The target is an NAD(P)-binding domain-containing protein from Pediococcus.

Target sequence: MKHVLVMGINSQIGQAFFKLCQQEKNDQLQFNFIEEEKDIPANELQKVQGIALQNAQQLAPLLQRTDILVINVTGWDIDYILDAVMDAIETHNIQLEKIVFRSVAGVNDEYPLEEIKAVTHDQDEFIKQQQYAGKLVDESEIPYTILRPTNMRNSDQLSYQLIEEGKTMKDAQDVSVDAIAQVLSKAISGNQFKNQSIGICG

Starting minibinder sequence: SEEEEKLKKDLKKFRKLLKKLKKEFKENKDFTEESARKLQKKLRKGMRKFEGHEGNPEVKEAHREKMKLLRDYWDAVEKQQ

Every structure and every change in binding described here is predicted by computation, not measured.

Is E5K+A36F expected to enhance or reduce the starting design's affinity? It is expected to enhance it. The binder's Ala36, in helix 2, has no lasting contact with the target, whereas Phe36 rests against the target's Tyr132. Position 5, in helix 1, stays out of the interface as either glutamate or lysine. Elsewhere, the binder's Asp75 gains a salt bridge to target Lys135, and its Arg71 stops leaning on target Lys128. The meeting of two aromatic rings is the likeliest source of the gain, though neither mutation is tested alone. Both are carried forward into the running best.

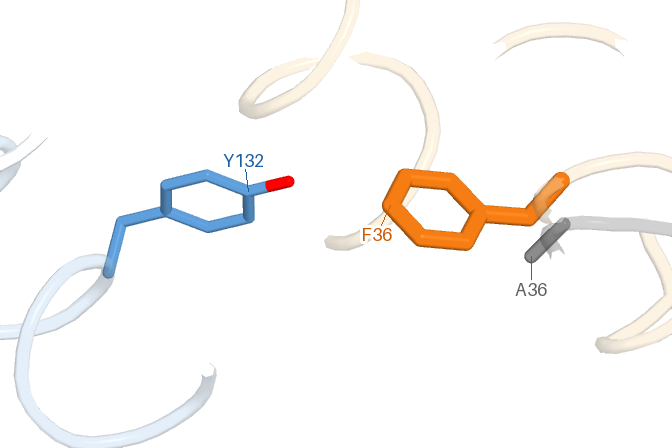
A36F beside target Tyr132, with the old side chain in gray, the new one in orange and the target's residues in blue. Here and below, any dashes link polar atoms that lie close in one sampled model; only those that persist from model to model count as bonds in the text.

Would E51L+E54L be a gain or a loss for binding to the target? A predicted gain. The binder's Glu51, in helix 2, lies against target Gln57, and its loop residue Glu54 touches and hydrogen-bonds to target Asn55. Afterward, Leu51 takes over the contact with Asn55, while binder Leu54 and His63 both settle against target Gln54. The binder gives up a hydrogen bond from His63 to target Tyr80, along with its Asp75 salt bridge. These uncharged target residues may be better served by nonpolar packing than by carboxylates, which are costly to remove from water. Both leucines join the running best.

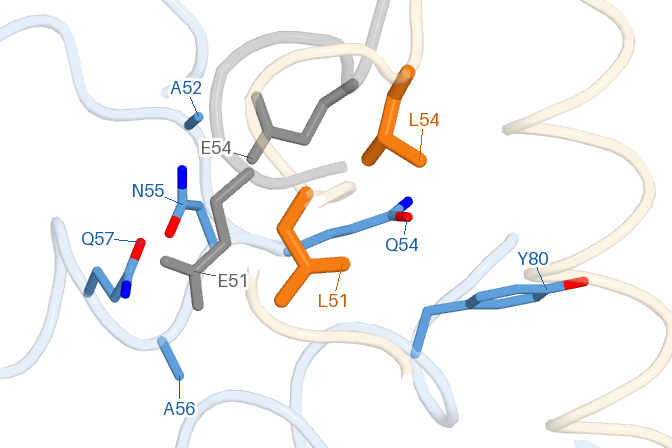
E51L+E54L with target Ala52, Gln54, Asn55, Ala56, Gln57 and Tyr80.

What is the verdict on R44F+R64Y? It is predicted to be strongly detrimental. The binder's Arg44, in helix 2, forms salt bridges with target Asp83 and Glu90 and lies along Met86 and Asp87. Its Arg64, in helix 3, only grazes target Tyr80. The variant cannot be placed reliably on the target, so its contacts are unknown. Phenylalanine has no charge to offer the acidic patch, a plausible cause, although R64Y may contribute. Neither mutation is kept.

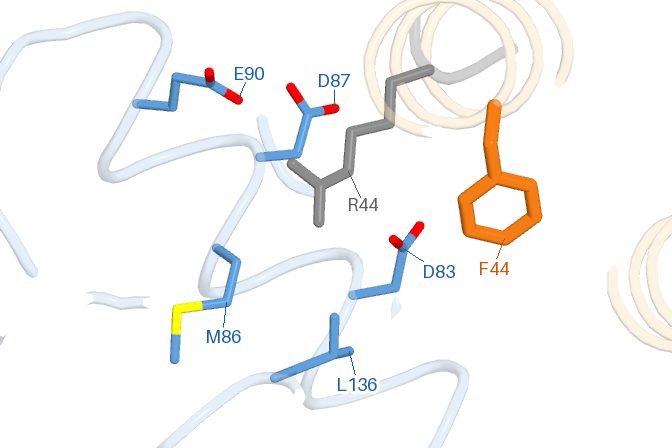
R44F laid onto the earlier pose, with target Asp83, Met86, Asp87 and Glu90.

Is K41N+L54K expected to raise or lower affinity? It is expected to lower it sharply. In the binder's helix 2, Lys41 pairs with target Glu90, while Asn41 finds no stable partner. The binder also sits differently: Leu54 had rested on target Gln54, but Lys54 merely brushes target Leu136 and Glu139. Losing either the charge pair or the nonpolar loop contact could explain the drop. The running best stands.

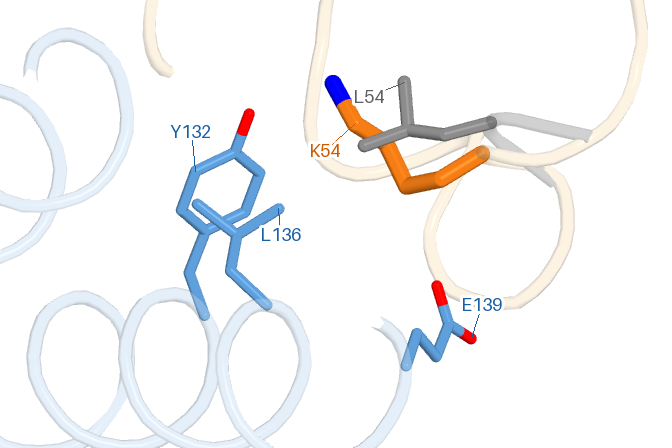
L54K near target Tyr132, Leu136 and Glu139, with the old binder laid onto the new pose.

Would E24D+E33R be a gain or a loss for binding? Neither one, as predicted binding stays about the same. Binder position 24, in helix 1, is out of contact before and after. In helix 2, Glu33 has no regular partner, while Arg33 forms a salt bridge with target Glu139. The new pair brings no evident benefit, perhaps because its attraction only just repays the cost of shedding water and ordering a flexible side chain. The mutations are not carried forward.

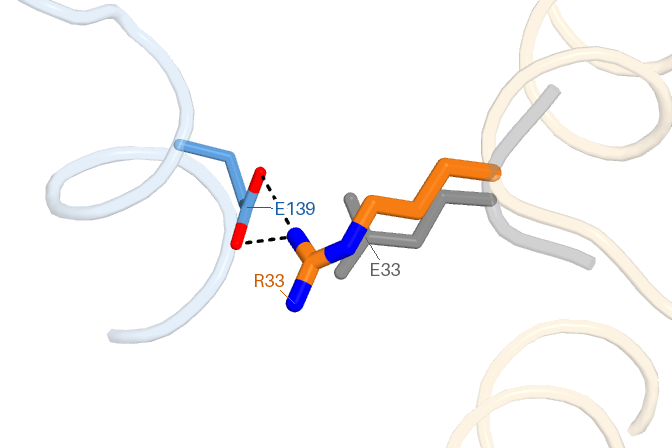
E33R with target Glu139.

What is the verdict on Q40E+H63R? Strongly detrimental, by prediction. The binder's Gln40, in helix 2, lightly touches target Tyr132 and Leu136, whereas Glu40 brings a negative charge near target Glu139. In helix 3, binder His63 nestles against target Gln54 and Tyr80. Arg63 keeps the Tyr80 contact and hydrogen-bonds to Gln54, but the binder's Leu51 and Leu54 lose their hold on target Asn55 and Gln54. Charge repulsion, or a longer side chain disturbing the nearby leucines, could be responsible. Both mutations are dropped.

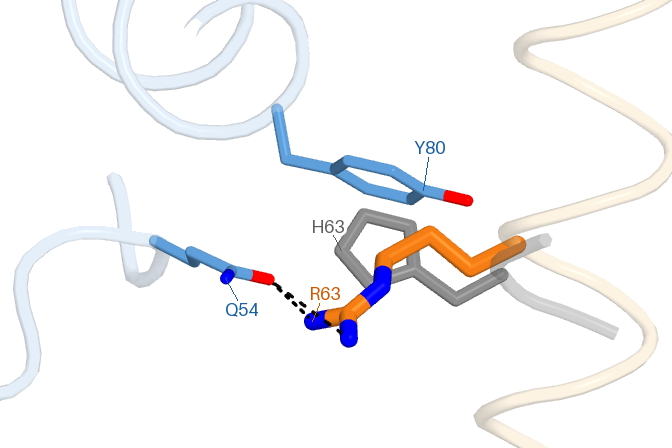
H63R with target Gln54 and Tyr80.

Is Q40E+H63K expected to be affinity-enhancing or affinity-reducing? It is expected to be greatly reducing. The same two binder positions change, and this time no dependable bound arrangement emerges. A flexible, charged lysine may be a poor substitute for the compact histidine ring against target Gln54 and Tyr80. Because this trial and the previous one share Q40E, however, they cannot by themselves assign the loss to position 63. The running best is unchanged.

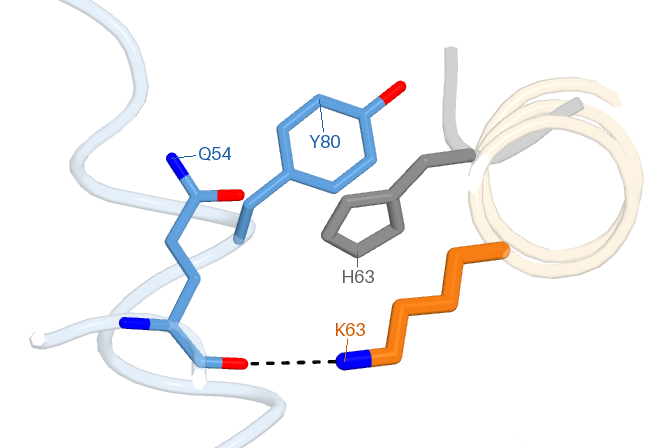
H63K with target Gln54 and Tyr80.

Would F36L+L70E be a gain or a loss for binding to the target? Neither, according to the prediction. The binder's Leu36 lacks the contact that Phe36 makes with target Tyr132. Its Leu70, in helix 3, only skims target Asp83 and Tyr132, and Glu70 places a like charge close to Asp83. Both changes look unfavorable, so the contacts do not explain the even result. The binder adopts a different pose, which may compensate. The running best retains Phe36 and Leu70.

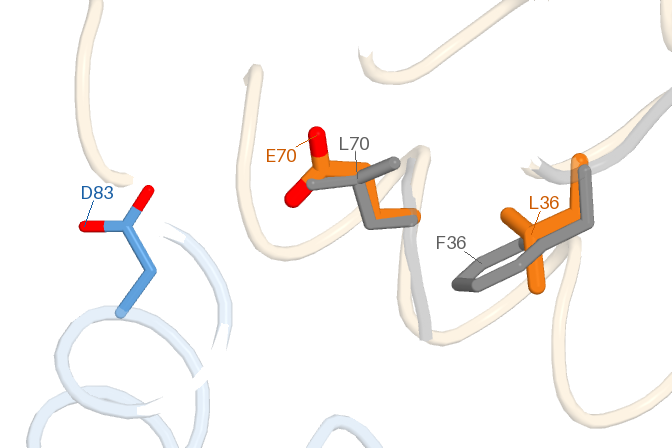
F36L+L70E with target Asp83, the old binder laid onto the new pose.

What is the verdict on K6Q+H63F? It is computed to be highly detrimental. The binder's Lys6, in helix 1, has no lasting target contact, while His63 sits against target Gln54 and Tyr80. The variant has no trustworthy placement. Suspicion falls mainly on position 63: phenylalanine keeps a ring but is larger and lacks histidine's polar nitrogens, so aromatic character alone may not suffice. An effect of K6Q on the binder's fold cannot be excluded. Neither mutation is kept.

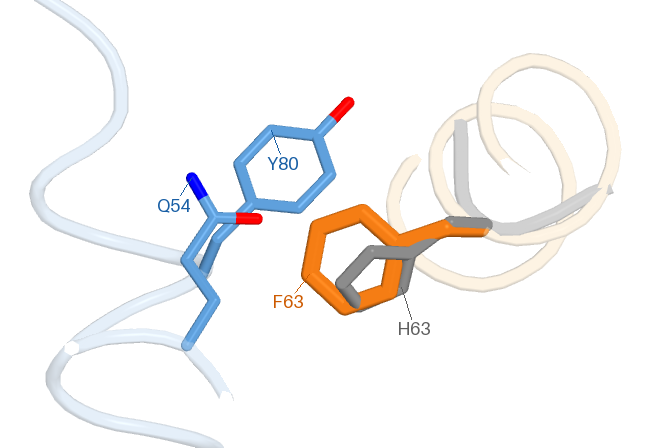
H63F laid onto the earlier pose, with target Gln54 and Tyr80.

Is R64L+R71L expected to strengthen or weaken binding? It is expected to weaken it greatly. Both arginines belong to the binder's helix 3. Arg64 has only a glancing contact with target Tyr80, but Arg71 bridges to target Asp79 and Glu125 and lies against Tyr132. With two leucines, the modelled complex becomes uncertain. Leucine cannot replace those salt bridges, making R71L the more obvious suspect, although it is not isolated. The running best stays.

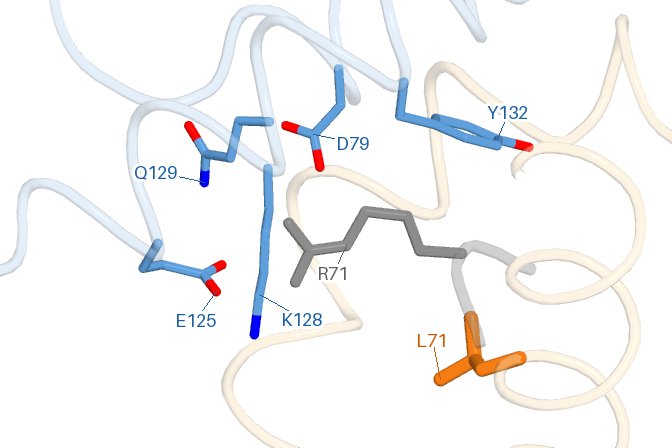
R71L laid onto the earlier pose, with target Asp79, Glu125, Lys128, Gln129 and Tyr132.

Would R64V+W74A be a gain or a loss for binding? A large predicted loss. The binder's Trp74, in helix 3, spreads its broad ring over target Tyr132 and Lys135, a surface that alanine's methyl group could hardly cover. Valine replaces the arginine beside target Tyr80 and, being branched near the backbone, is less suited to a helix. Either effect might explain why no convincing complex is found. The variant is set aside.

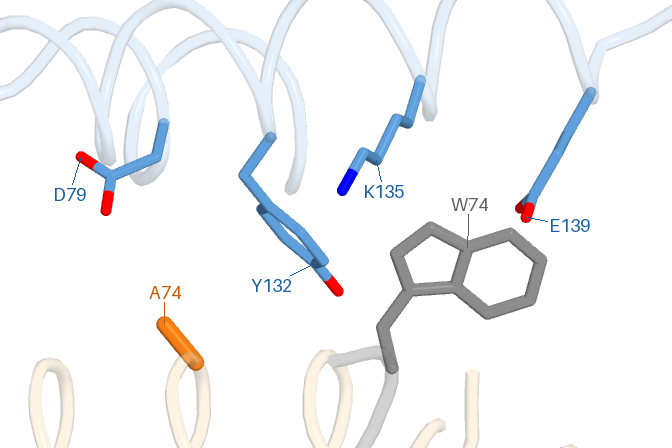
W74A laid onto the earlier pose, with target Asp79, Tyr132, Lys135 and Glu139.

What is the verdict on R44L+L54K? Severely detrimental, in the prediction. Leucine at binder position 44 could in principle touch target Met86, but it cannot reproduce arginine's salt bridges to Asp83 and Glu90. Lys54 puts a charge where the binder's leucine had met target Gln54. The variant's position on the target is unresolved, and since L54K also features in an earlier large loss, either mutation may be responsible. Neither goes forward.

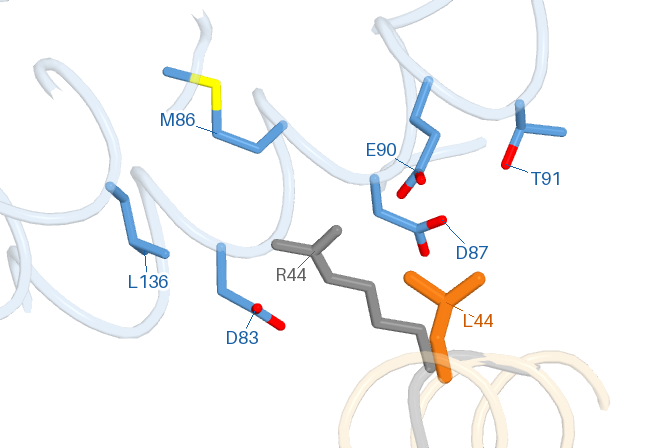
R44L laid onto the earlier pose, with target Asp83, Met86, Asp87, Glu90 and Thr91.

Is R44Q+R64L expected to enhance or reduce affinity? It is expected to reduce it by a wide margin, and no reliable pose results. Glutamine at binder position 44 can hydrogen-bond, but it is shorter than arginine and uncharged. Aromatic, aliphatic and polar replacements have now all accompanied large losses, suggesting that target Asp83 and Glu90 favor a positive partner. Each comes with a second mutation, though, here the removal of binder Arg64 from beside target Tyr80. The running best keeps both arginines.

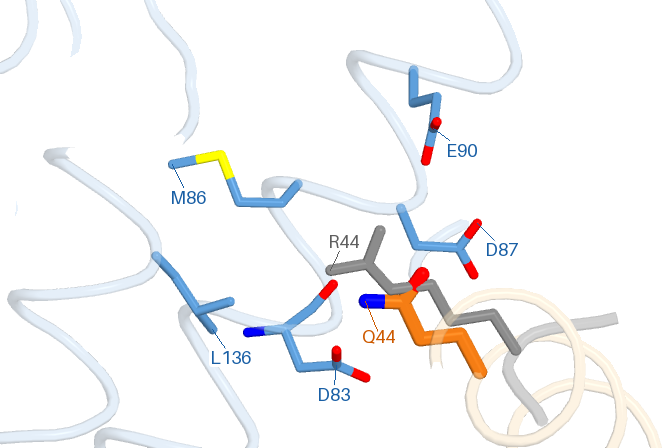
R44Q laid onto the earlier pose, with target Asp83, Met86, Asp87 and Glu90.

Would R64P+L70R be a gain or a loss for binding to the target? A heavy computed loss. Both original binder residues make only faint contacts, Arg64 with target Tyr80 and Leu70 with target Asp83 and Tyr132. Arg70 might seem a good partner for Asp83, but the variant yields no credible complex in which to check. Proline lacks a backbone amide hydrogen and may disrupt helix 3, which carries much of the interface. The mutations are discarded.

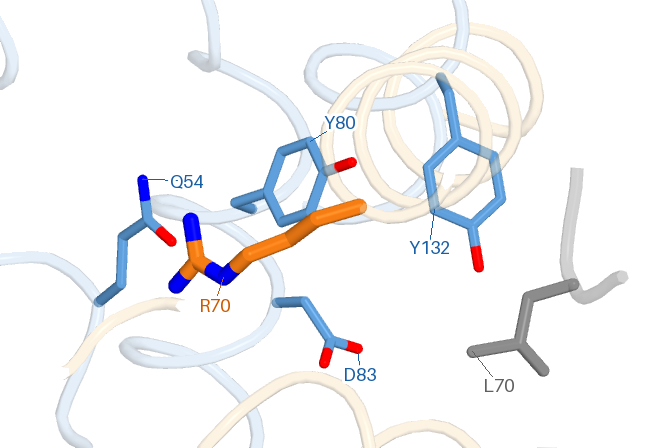
L70R laid onto the earlier pose, with target Gln54, Tyr80, Asp83 and Tyr132.

What is the verdict on Q40E+K41E? It is predicted to be about neutral. Binder position 40 trades light contact with target Tyr132 and Leu136 for a like charge near target Asp83 and Glu90, and position 41 loses its salt bridge to Glu90. The binder's Phe36 gains contact with target Lys135, while its Leu54 leaves target Gln54. These contacts do not readily explain the tolerance. The result does hint that the His63 mutations and L54K matter more in the earlier losses than their partners Q40E and K41N. The running best is retained.

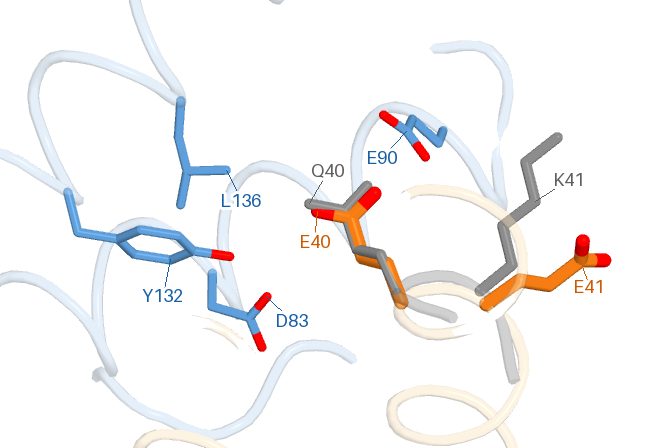
Q40E+K41E with target Asp83, Glu90, Tyr132 and Leu136.

The best design overall comes from the second trial. It carries E5K+A36F+E51L+E54L, has a confidently modelled interface, and is predicted to bind far better than the starting design.

Final sequence: SEEEKKLKKDLKKFRKLLKKLKKEFKENKDFTEESFRKLQKKLRKGMRKFLGHLGNPEVKEAHREKMKLLRDYWDAVEKQQ

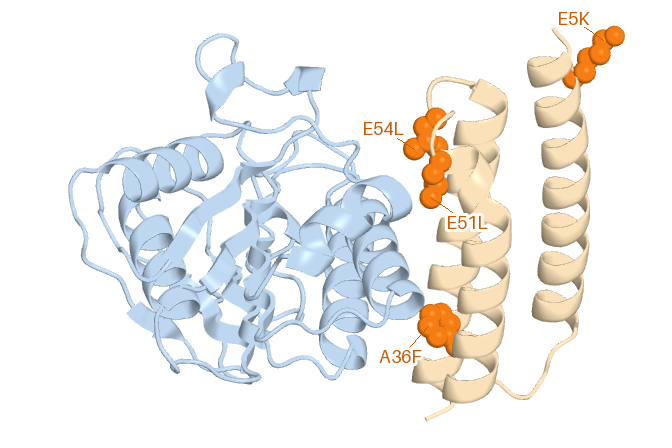
The whole final complex, with the target in pale blue, the binder in pale orange and the side chains that differ from the start as orange spheres.

The predictions favor a binder that meets this target's acidic residues with long, positive side chains. From binder helix 2, Arg44 pairs with target Asp83 and Glu90, Arg48 with Asp87, and Arg37 and the apparently more dispensable Lys41 with Glu90. From helix 3, Lys66 pairs with target Asp83, and Arg71 with Asp79 and Glu125. The charges are reversed where binder Glu78 meets target Lys135.

They also favor large nonpolar side chains around target Tyr132, supplied by binder Met67, Trp74 and Phe36, although Phe36 is replaceable in one altered pose. Near target Gln54, Asn55 and Tyr80, the preferred binder residues are leucines at 51 and 54 and histidine at 63.

Because every trial pairs two mutations, the cautions are inferences. The predictions argue against removing the binder's charge at 44 or 71, shrinking Trp74, replacing His63, or putting lysine at 54 or proline in helix 3. Arg64 is also safer left alone: it makes little contact, yet every variant that replaces it is predicted to bind far worse.